Biochemist: The target is a VapC family toxin from a type II toxin-antitoxin system of an unclassified Bifidobacterium: MIILDTNVVSETFKEDPDSHVAQWLKKQQPSSLRLCSITVAELLYGLRLMPEGRKKRDLSILITRTLLKYNGRTLSFDAASANNYAAIASQRKRAGHNVSIFDTQIAGIAAANHCSIATRNTKDFEDSGLDIINPWEYEG

The starting design is a 65-residue minibinder: QPDEDDYDRKILKEIIEEFREFLESNGSGDEALRALVEYALEEAERALEDDEASERFRRFFARFQ

Folding the sequences together gives this model.
């Protein structure tokens, strides 16, 4: 099971998405992919900040279709996630990393659900104990 | 009536049908998702009358099918 980080999901909304990301997504079984509530919040927040117009309209349609596609496969930040968050945050801080709240919440969800994370920013999850996949580096 | 215009609208029509089907189902446990789908359905129906939007959605989804 693989959680898609916000940057992977956002790539699918571009007119000219990265070809490696597109190929990687096509190779995945849809049932193995997950969103998390943190990504949903970031997408909807970004949408609300957009000025009214055609671009906002098009993105609202695309984001909503994506959220509907992952209905029943979107993971929440629960008590088990919070316990894993604390473990990951403390380990990363002791290793000298900056601890981002949002990224560490995603990592906590992933650990609680035994998921890998697909992301462009693999160093944001260094020393998390998770398997990290960078779809931009997919070569087939 | 260009065949390209009919084809370009196909993807947007598929999205509209997906939204309508969800809204007509009895399993509406997520009020926030329903509100998003209602809003997006209205925007998608308005976009159906916009040839540029239909072309954007056709190209977009051809890459991820």
């Amino acid at each position: 099971m693989i959680i898609l980080d916000t940057n992977v999901v956002s790539e699918t909304f571009k007119e000219d998405p990265d070809s490696h990301v597109a190929q990687w997504l096509k190779k995945q079984q849809p049932s193995s992919l997950r969103l998390c509530s943190i990504t949903v919040a970031e997408l909807l927040y970004g949408l609300r900040l957009m000025p009214e117009g055609r671009k906002k309209r098009d993105l609202s349609i695309l984001i909503t279709r994506t959220l509907l596609k992952y209905n029943g496969r979107t993971l929440s930040f629960d008590a088990a996630s919070a316990n894993n968050y604390a473990a990951i945050a403390s380990q990363r801080k002791r290793a000298g990393h900056n601890v981002s709240i949002f990224d560490t919440q995603i990592a906590g969800i992933a650990a609680a659900n035994h998921c890998s994370i697909a992301t462009r920013n693999t160093k944001d999850f260094e020393d998390s104990g998770l398997d990290i996949i960078n779809p931009w580096e997919y070569e087939g | 009536q260009p065949d390209e215009d009919d084809y370009d609208r196909k993807i947007l029509k598929e999205i509209i049908e997906e939204f309508r089907e969800f809204l007509e189902s009895n399993g509406s446990g997520d009020e926030a998702l329903r509100a998003l789908v209602e809003y997006a359905l209205e925007e998608a129906e308005r976009a159906l009358e916009d040839d540029e939007a239909s072309e954007r959605f056709r190209r977009f989804f051809a890459r991820f099918q």

Where do they meet?

Structural biologist: Mainly along a helical stretch of the target, where Ile61, Leu62, Thr64 and Leu68 offer a largely nonpolar surface among Arg54, Arg57 and Arg65. All three binder helices contribute, and the tail reaches the target's Pro17, Ala22 and Leu25. Every structure and outcome here is computed, not measured.

Biochemist: Take that design as the reference. Which way would modelled binding move on changing binder isoleucine 15 to valine and phenylalanine 60 to leucine?

Structural biologist: Ile15 rests on the target's Ile61 and Arg65, and Phe60 on its Phe13, Lys14 and Leu62. Predicted binding moves downward. Val15 loses target Ile61, while Leu60 keeps Leu62 but trades the other two for Glu15. The smaller side chains may fill the interface less well.

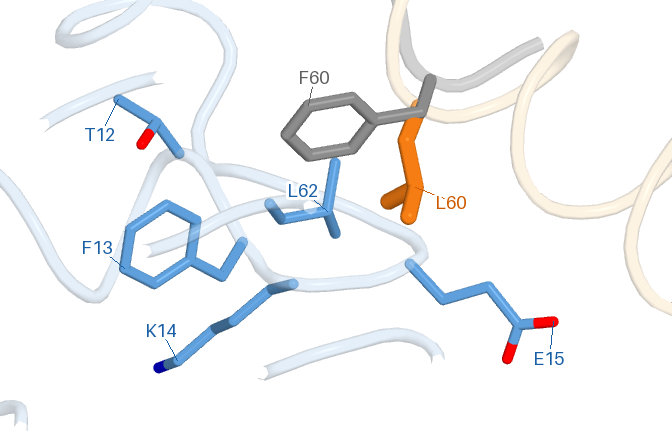
Phenylalanine 60 to leucine, with the old side chain gray, the new one orange, and target residues including Phe13, Glu15 and Leu62 blue. The close-ups each come from a single predicted structure, whose polar contacts are dashed; the text goes by what most predictions agree on, which may be fewer bonds.

Biochemist: Is a mutant with leucine 36 to isoleucine and arginine 56 to tyrosine worth making for tighter predicted binding?

Structural biologist: Leu36 touches target Leu44; Arg56 pairs with target Asp58 but lies near the like-charged Arg54 and Arg57. Probably not, as predicted binding looks unchanged. Ile36 meets target Thr64, and Tyr56 target Glu15 and Lys55. Relieving repulsion may offset losing the salt bridge.

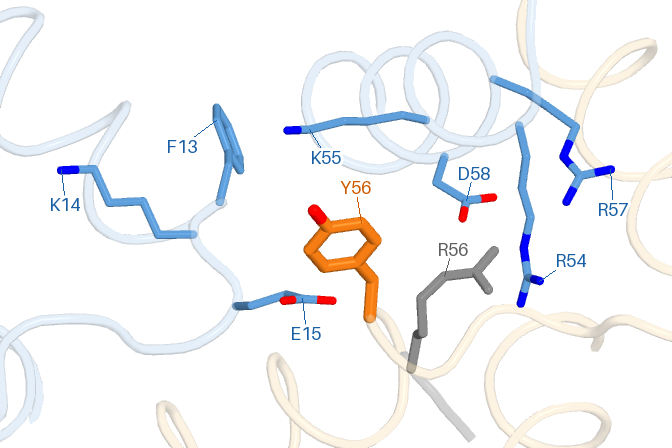
Arginine 56 to tyrosine, with target Glu15, Arg54, Lys55, Arg57 and Asp58.

Biochemist: After phenylalanine 22 to serine and alanine 47 to methionine, how does the binder compare?

Structural biologist: Phe22 covers target Leu68, and Ala47 grazes target Arg57 and Ile61. The mutant is predicted to bind far worse, with no reliable placement. Uncovering Leu68 is a plausible cause, though methionine's bulk could also matter.

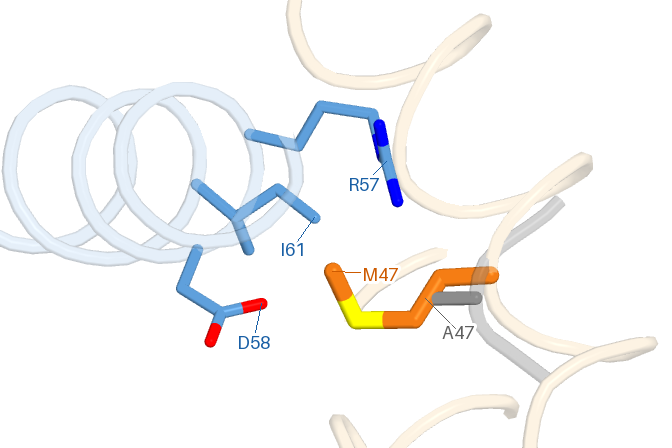
Alanine 47 to methionine, with target Arg57, Asp58 and Ile61.

Biochemist: Is the binder improved by phenylalanine 60 to valine and glutamine 65 to phenylalanine?

Structural biologist: Phe60 lies against target Phe13, Lys14 and Leu62, while Gln65 hardly reaches target Lys26. Apparently not; the prediction stays level. Val60 contacts the target's Phe13, Glu15 and Leu62, and Phe65 finds its Arg65, perhaps compensating for the lost ring.

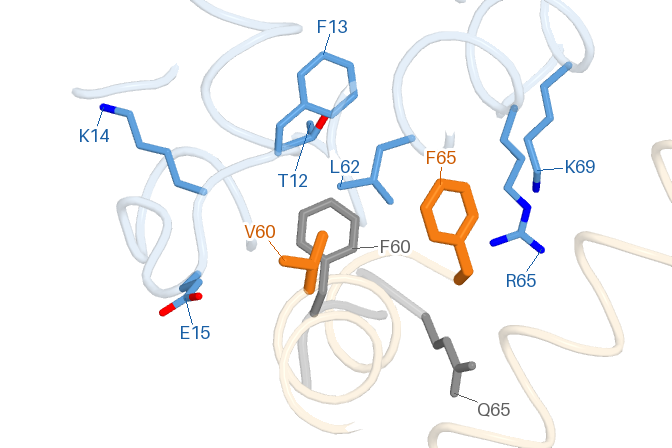
Phenylalanine 60 to valine and glutamine 65 to phenylalanine, with target Phe13, Glu15, Leu62 and Arg65.

Biochemist: Suppose the reference acquires alanine 47 to glutamate and phenylalanine 61 to aspartate. Where is binding expected to go?

Structural biologist: Ala47 skims the target's Arg57 and Ile61; Phe61 leans on its Leu62 and Arg65. Probably nowhere: modelled binding stays flat. Glu47 forms a salt bridge with target Arg57, though close to the negative Asp58, and Asp61 makes no lasting contact. Gain and loss may cancel.

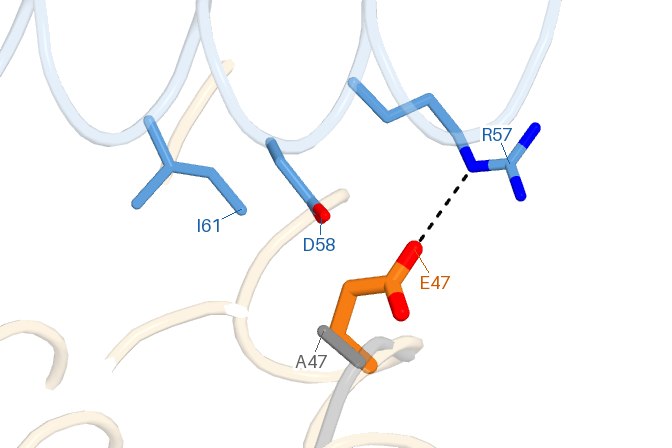
Alanine 47 to glutamate, with target Arg57, Asp58 and Ile61.

Biochemist: Would valine 37 to glutamine with phenylalanine 60 to leucine merit synthesis?

Structural biologist: Val37 sits on target Thr64, and Phe60 on target Phe13, Lys14 and Leu62. No, predicted binding is far worse, and no convincing complex emerges. The earlier Leu60 mutant kept its placement, so suspicion falls on the longer, polar glutamine.

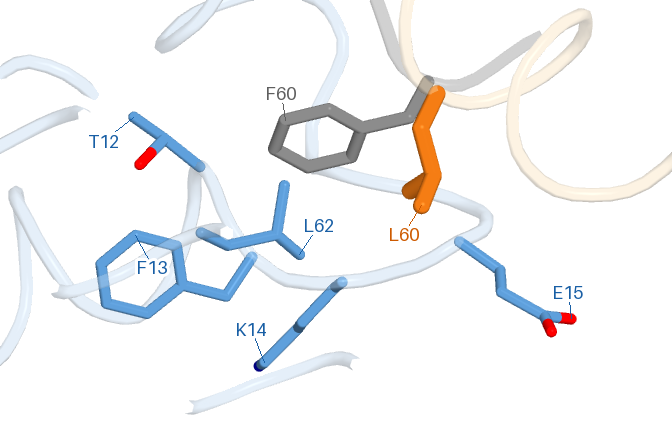
Phenylalanine 60 to leucine, overlaid on the reference pose, with target Phe13, Lys14 and Leu62.

Biochemist: How does phenylalanine 19 to tryptophan plus glutamate 43 to arginine compare with the reference?

Structural biologist: Phe19 spans the target's Ile61, Thr64, Arg65 and Leu68; Glu43 lies on its Arg57 and Ile61. Weaker binding is expected. Trp19 keeps the same partners, but binder Ile15 loses target Arg65 and binder Val37 loses Thr64, suggesting crowding. Arg43 retains only target Arg57, a potentially repulsive neighbour.

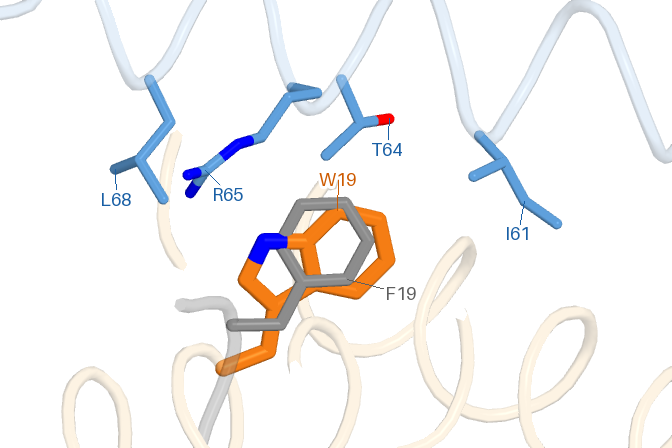
Phenylalanine 19 to tryptophan, with target Ile61, Thr64, Arg65 and Leu68.

Biochemist: Do phenylalanine 19 to tyrosine and phenylalanine 22 to leucine improve things?

Structural biologist: Both rings touch target Leu68, with Phe19 also covering Ile61, Thr64 and Arg65. It appears not; computed binding worsens sharply, leaving no trustworthy pose. Burying a hydroxyl or shrinking the cover over Leu68 could each be responsible.

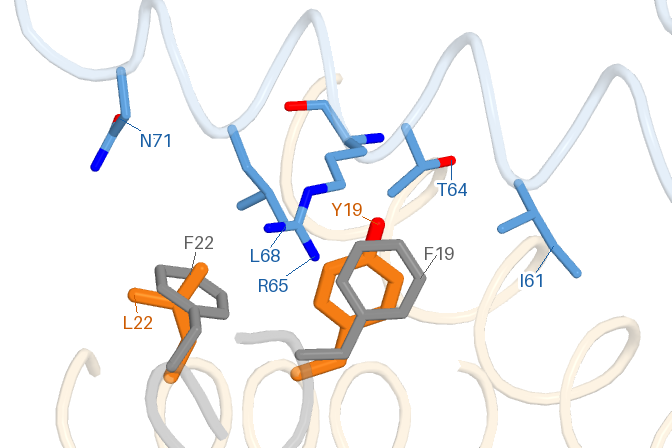
Phenylalanine 19 to tyrosine and phenylalanine 22 to leucine, with target Ile61, Thr64, Arg65 and Leu68.

Biochemist: Which direction would glutamate 43 to asparagine and alanine 53 to lysine take computed binding?

Structural biologist: Glu43 contacts target Arg57 and Ile61, while Ala53, in a loop, has no stable partner. Upward, the prediction says. Asn43 keeps both contacts and adds a hydrogen bond to target Ser60, which may suit its short amide. Lys53 stays unengaged, though an indirect contribution is possible. Both replacements enter the reference.

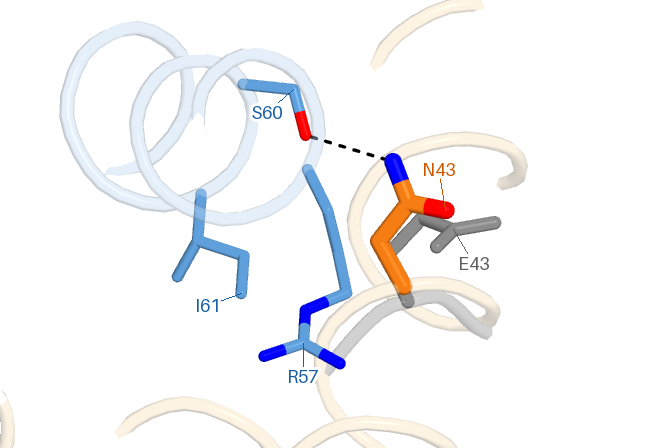
Glutamate 43 to asparagine, with target Arg57, Ser60 and Ile61.

Biochemist: From there, is isoleucine 15 to alanine with glutamate 52 to lysine worth making?

Structural biologist: Ile15 presses on target Ile61 and Arg65, and Glu52 pairs with target Arg54. No, it is expected to bind far worse. Ala15 scarcely reaches its partners, Lys52 holds nothing, and the binder shifts, shedding contacts along its third helix. Lost packing and reversed charge probably both cost something.

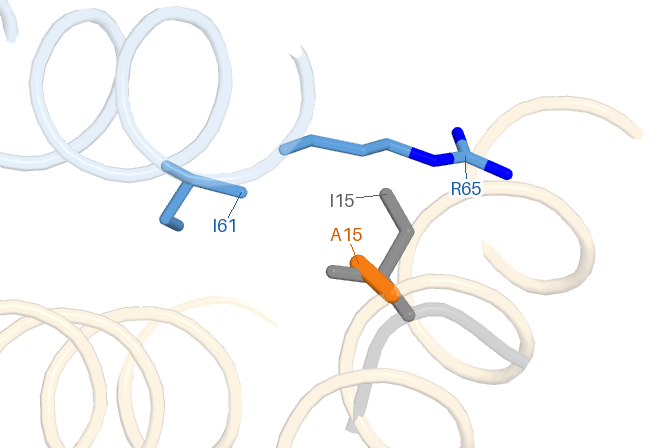
Isoleucine 15 to alanine, with target Ile61 and Arg65.

Biochemist: How does the binder fare after isoleucine 15 to histidine and phenylalanine 22 to valine?

Structural biologist: Ile15 covers the target's Ile61 and Arg65, and Phe22 its Leu68. Predicted binding is much weaker than the reference's, and the placement is uncertain. The first helix likely needs more nonpolar surface than these replacements supply.

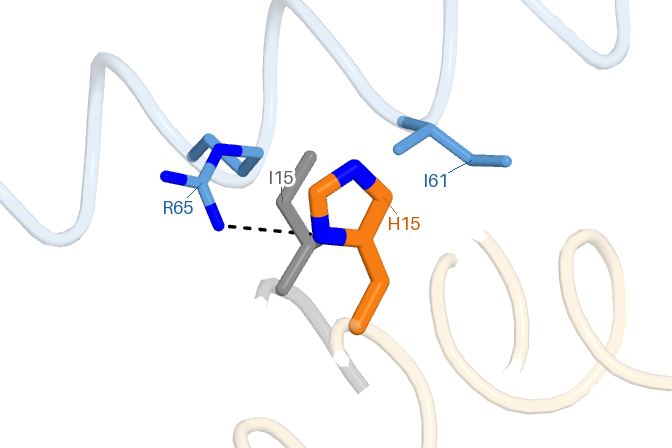
Isoleucine 15 to histidine, with target Ile61 and Arg65.

Biochemist: Is it improved by arginine 56 to leucine and arginine 63 to isoleucine?

Structural biologist: In this reference Arg56 forms a salt bridge with target Glu15, and Arg63 touches target Pro17. It appears so, by the prediction. Leu56 nestles against the target's Glu15, Asp58 and Leu62, and Ile63 against its Pro17, Ala22 and Leu25. Binder Leu12 also gains target Ile61, and binder Asp50 pairs with target Arg54. More hydrophobic packing and less positive charge near an arginine-rich surface plausibly help. This mutant becomes the reference.

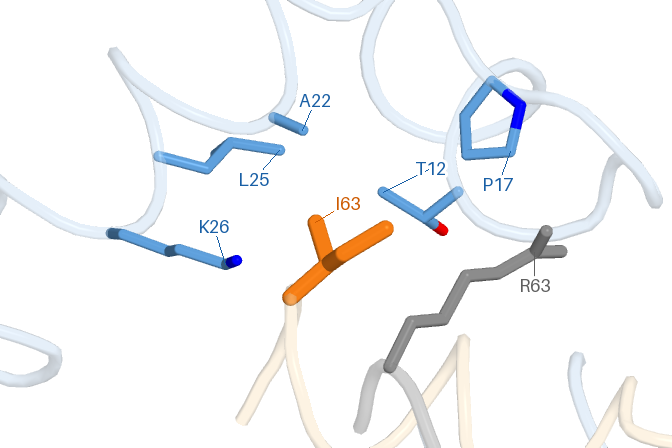
Arginine 63 to isoleucine, with the old binder overlaid on the new pose beside target Pro17, Ala22 and Leu25.

Biochemist: If it then acquires alanine 47 to glutamine and alanine 62 to proline, which way does predicted binding move?

Structural biologist: Ala47 now rests on target Arg57, and Ala62 brushes target Lys26. Steeply downward, in the model. Gln47 hydrogen-bonds to target Arg54, but binder Asp50 loses its salt bridge to Arg57. Pro62 has no steady partner and, lacking a backbone amide hydrogen, may disrupt the third helix.

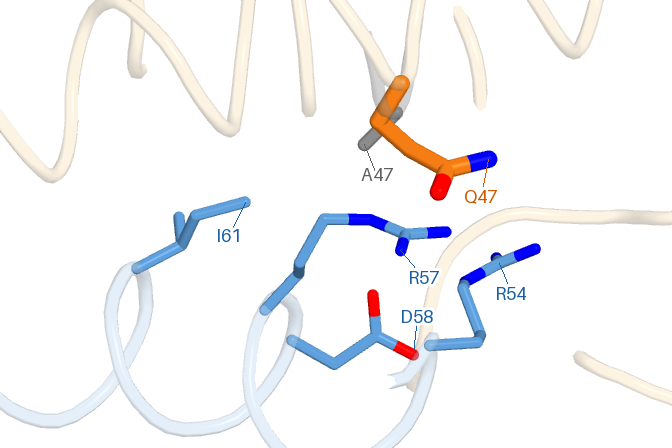
Alanine 47 to glutamine, with target Arg54, Arg57, Asp58 and Ile61.

Biochemist: Does alanine 40 to methionine with leucine 56 to glutamine deserve synthesis?

Structural biologist: Ala40 faces target Thr64; Leu56 touches target Glu15, Asp58 and Leu62. No, predicted binding is far poorer, without a dependable pose. Position 56 has accommodated arginine and tyrosine, so I suspect methionine is too large for the close approach at 40.

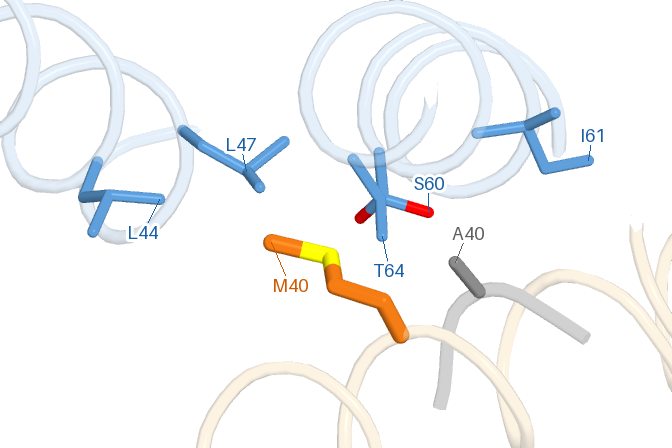
Alanine 40 to methionine, with target Leu44, Ser60, Ile61 and Thr64.

Biochemist: How does leucine 36 to asparagine with phenylalanine 57 to glutamate compare?

Structural biologist: Leu36 contacts the target's Leu44 and Thr64, and Phe57 its Asp58, Ile61 and Leu62. It is modelled to bind far worse. Asn36 only grazes the target, and Glu57 disengages. Polar groups probably suit these nonpolar patches poorly, and target Asp58 may repel the glutamate.

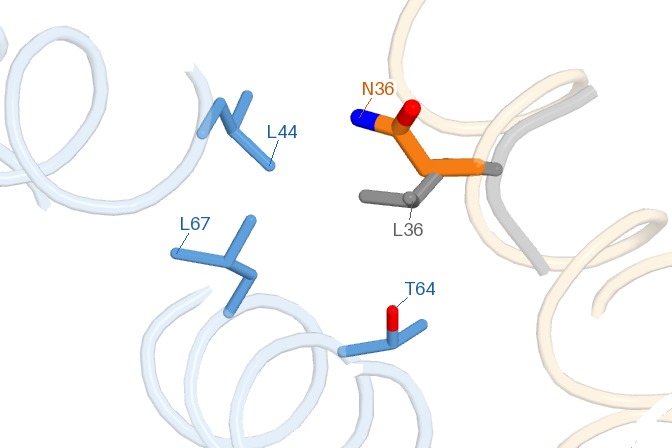
Leucine 36 to asparagine, with target Leu44, Thr64 and Leu67.

Biochemist: Do isoleucine 15 to lysine and alanine 47 to lysine improve the design?

Structural biologist: Ile15 meets target Ile61 and Arg65, and Ala47 target Arg57. Seemingly not; predicted binding drops greatly, and no arrangement is credible. Both lysines would face target arginines, so repulsion may compound the lost packing.

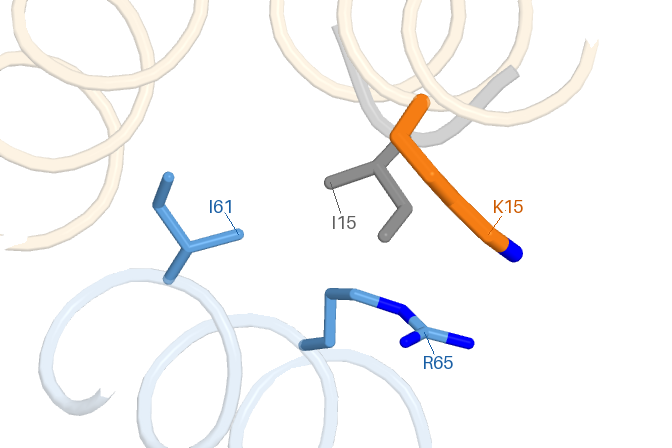
Isoleucine 15 to lysine, with target Ile61 and Arg65.

Biochemist: Where would valine 37 to leucine and glutamine 65 to isoleucine send modelled binding?

Structural biologist: Val37 touches target Thr64, while Gln65 now skirts target Pro30, Arg65 and Lys69. Downward, as computed. Leu37 keeps Thr64, Ile65 finds no lasting partner, and binder Phe64 loses target Leu4 and Thr66. A loosened tail could explain it, as could extra bulk at 37.

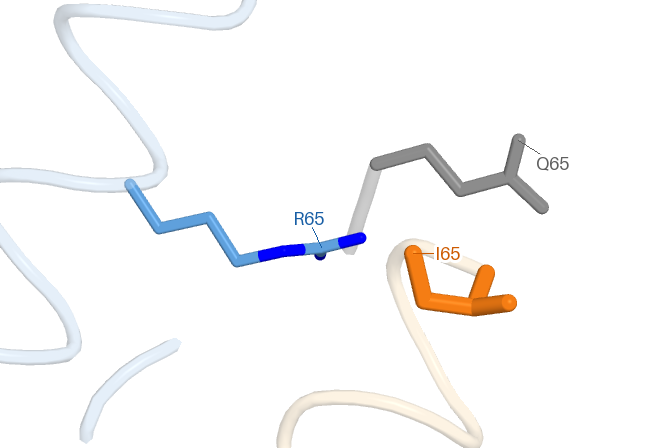
Glutamine 65 to isoleucine, with the old binder overlaid on the new pose beside target Arg65.

Biochemist: For tighter predicted binding, is valine 37 to alanine with glutamate 52 to aspartate worth making?

Structural biologist: Val37 lies on target Thr64, and Glu52 makes packing and ionic contact with target Arg54. Probably not; expected binding is about the same. Ala37 hardly reaches Thr64, and Asp52 meets Arg54 through a backbone hydrogen bond. The contacts don't explain why the lost packing costs so little.

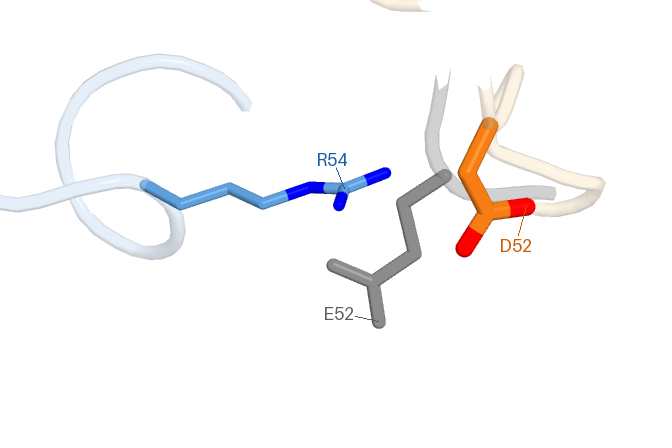
Glutamate 52 to aspartate, with target Arg54.

Biochemist: Which design is best overall?

Structural biologist: The one carrying glutamate 43 to asparagine, alanine 53 to lysine, arginine 56 to leucine and arginine 63 to isoleucine. It has a confidently modelled interface and is predicted to bind far better than the start: QPDEDDYDRKILKEIIEEFREFLESNGSGDEALRALVEYALENAERALEDDEKSELFRRFFAIFQ

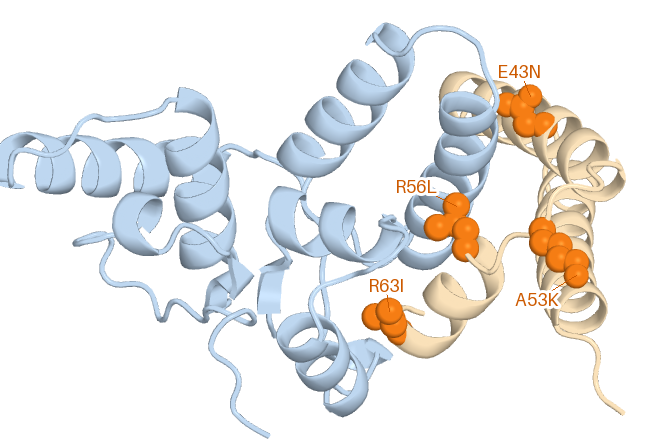
The final complex, with the target pale blue, the binder pale orange, and side chains that differ from the start as orange spheres.

Biochemist: What does this target want from a binder?

Structural biologist: The replacements come in pairs, so individual preferences are inferences. The predictions favor a hydrophobic face of binder Ile15, Phe19, Phe22, Leu36 and Phe57 over the target's Leu44, Ile61, Leu62, Thr64 and Leu68, with small side chains at binder positions 37 and 40. Binder Leu56 extends that face, while Ile63 and Phe64 cover the patch around target Leu25. The binder's Phe60 and Phe61 look more negotiable.

At the edges, the predictions favor a short hydrogen-bonding side chain at binder position 43 for target Ser60, and acids at 18, 50 and 52 opposite the target's arginines. They disfavor positive charges facing those arginines, proline in the third helix, added bulk at 19, 37 or 40, and smaller or polar replacements in the central hydrophobic face.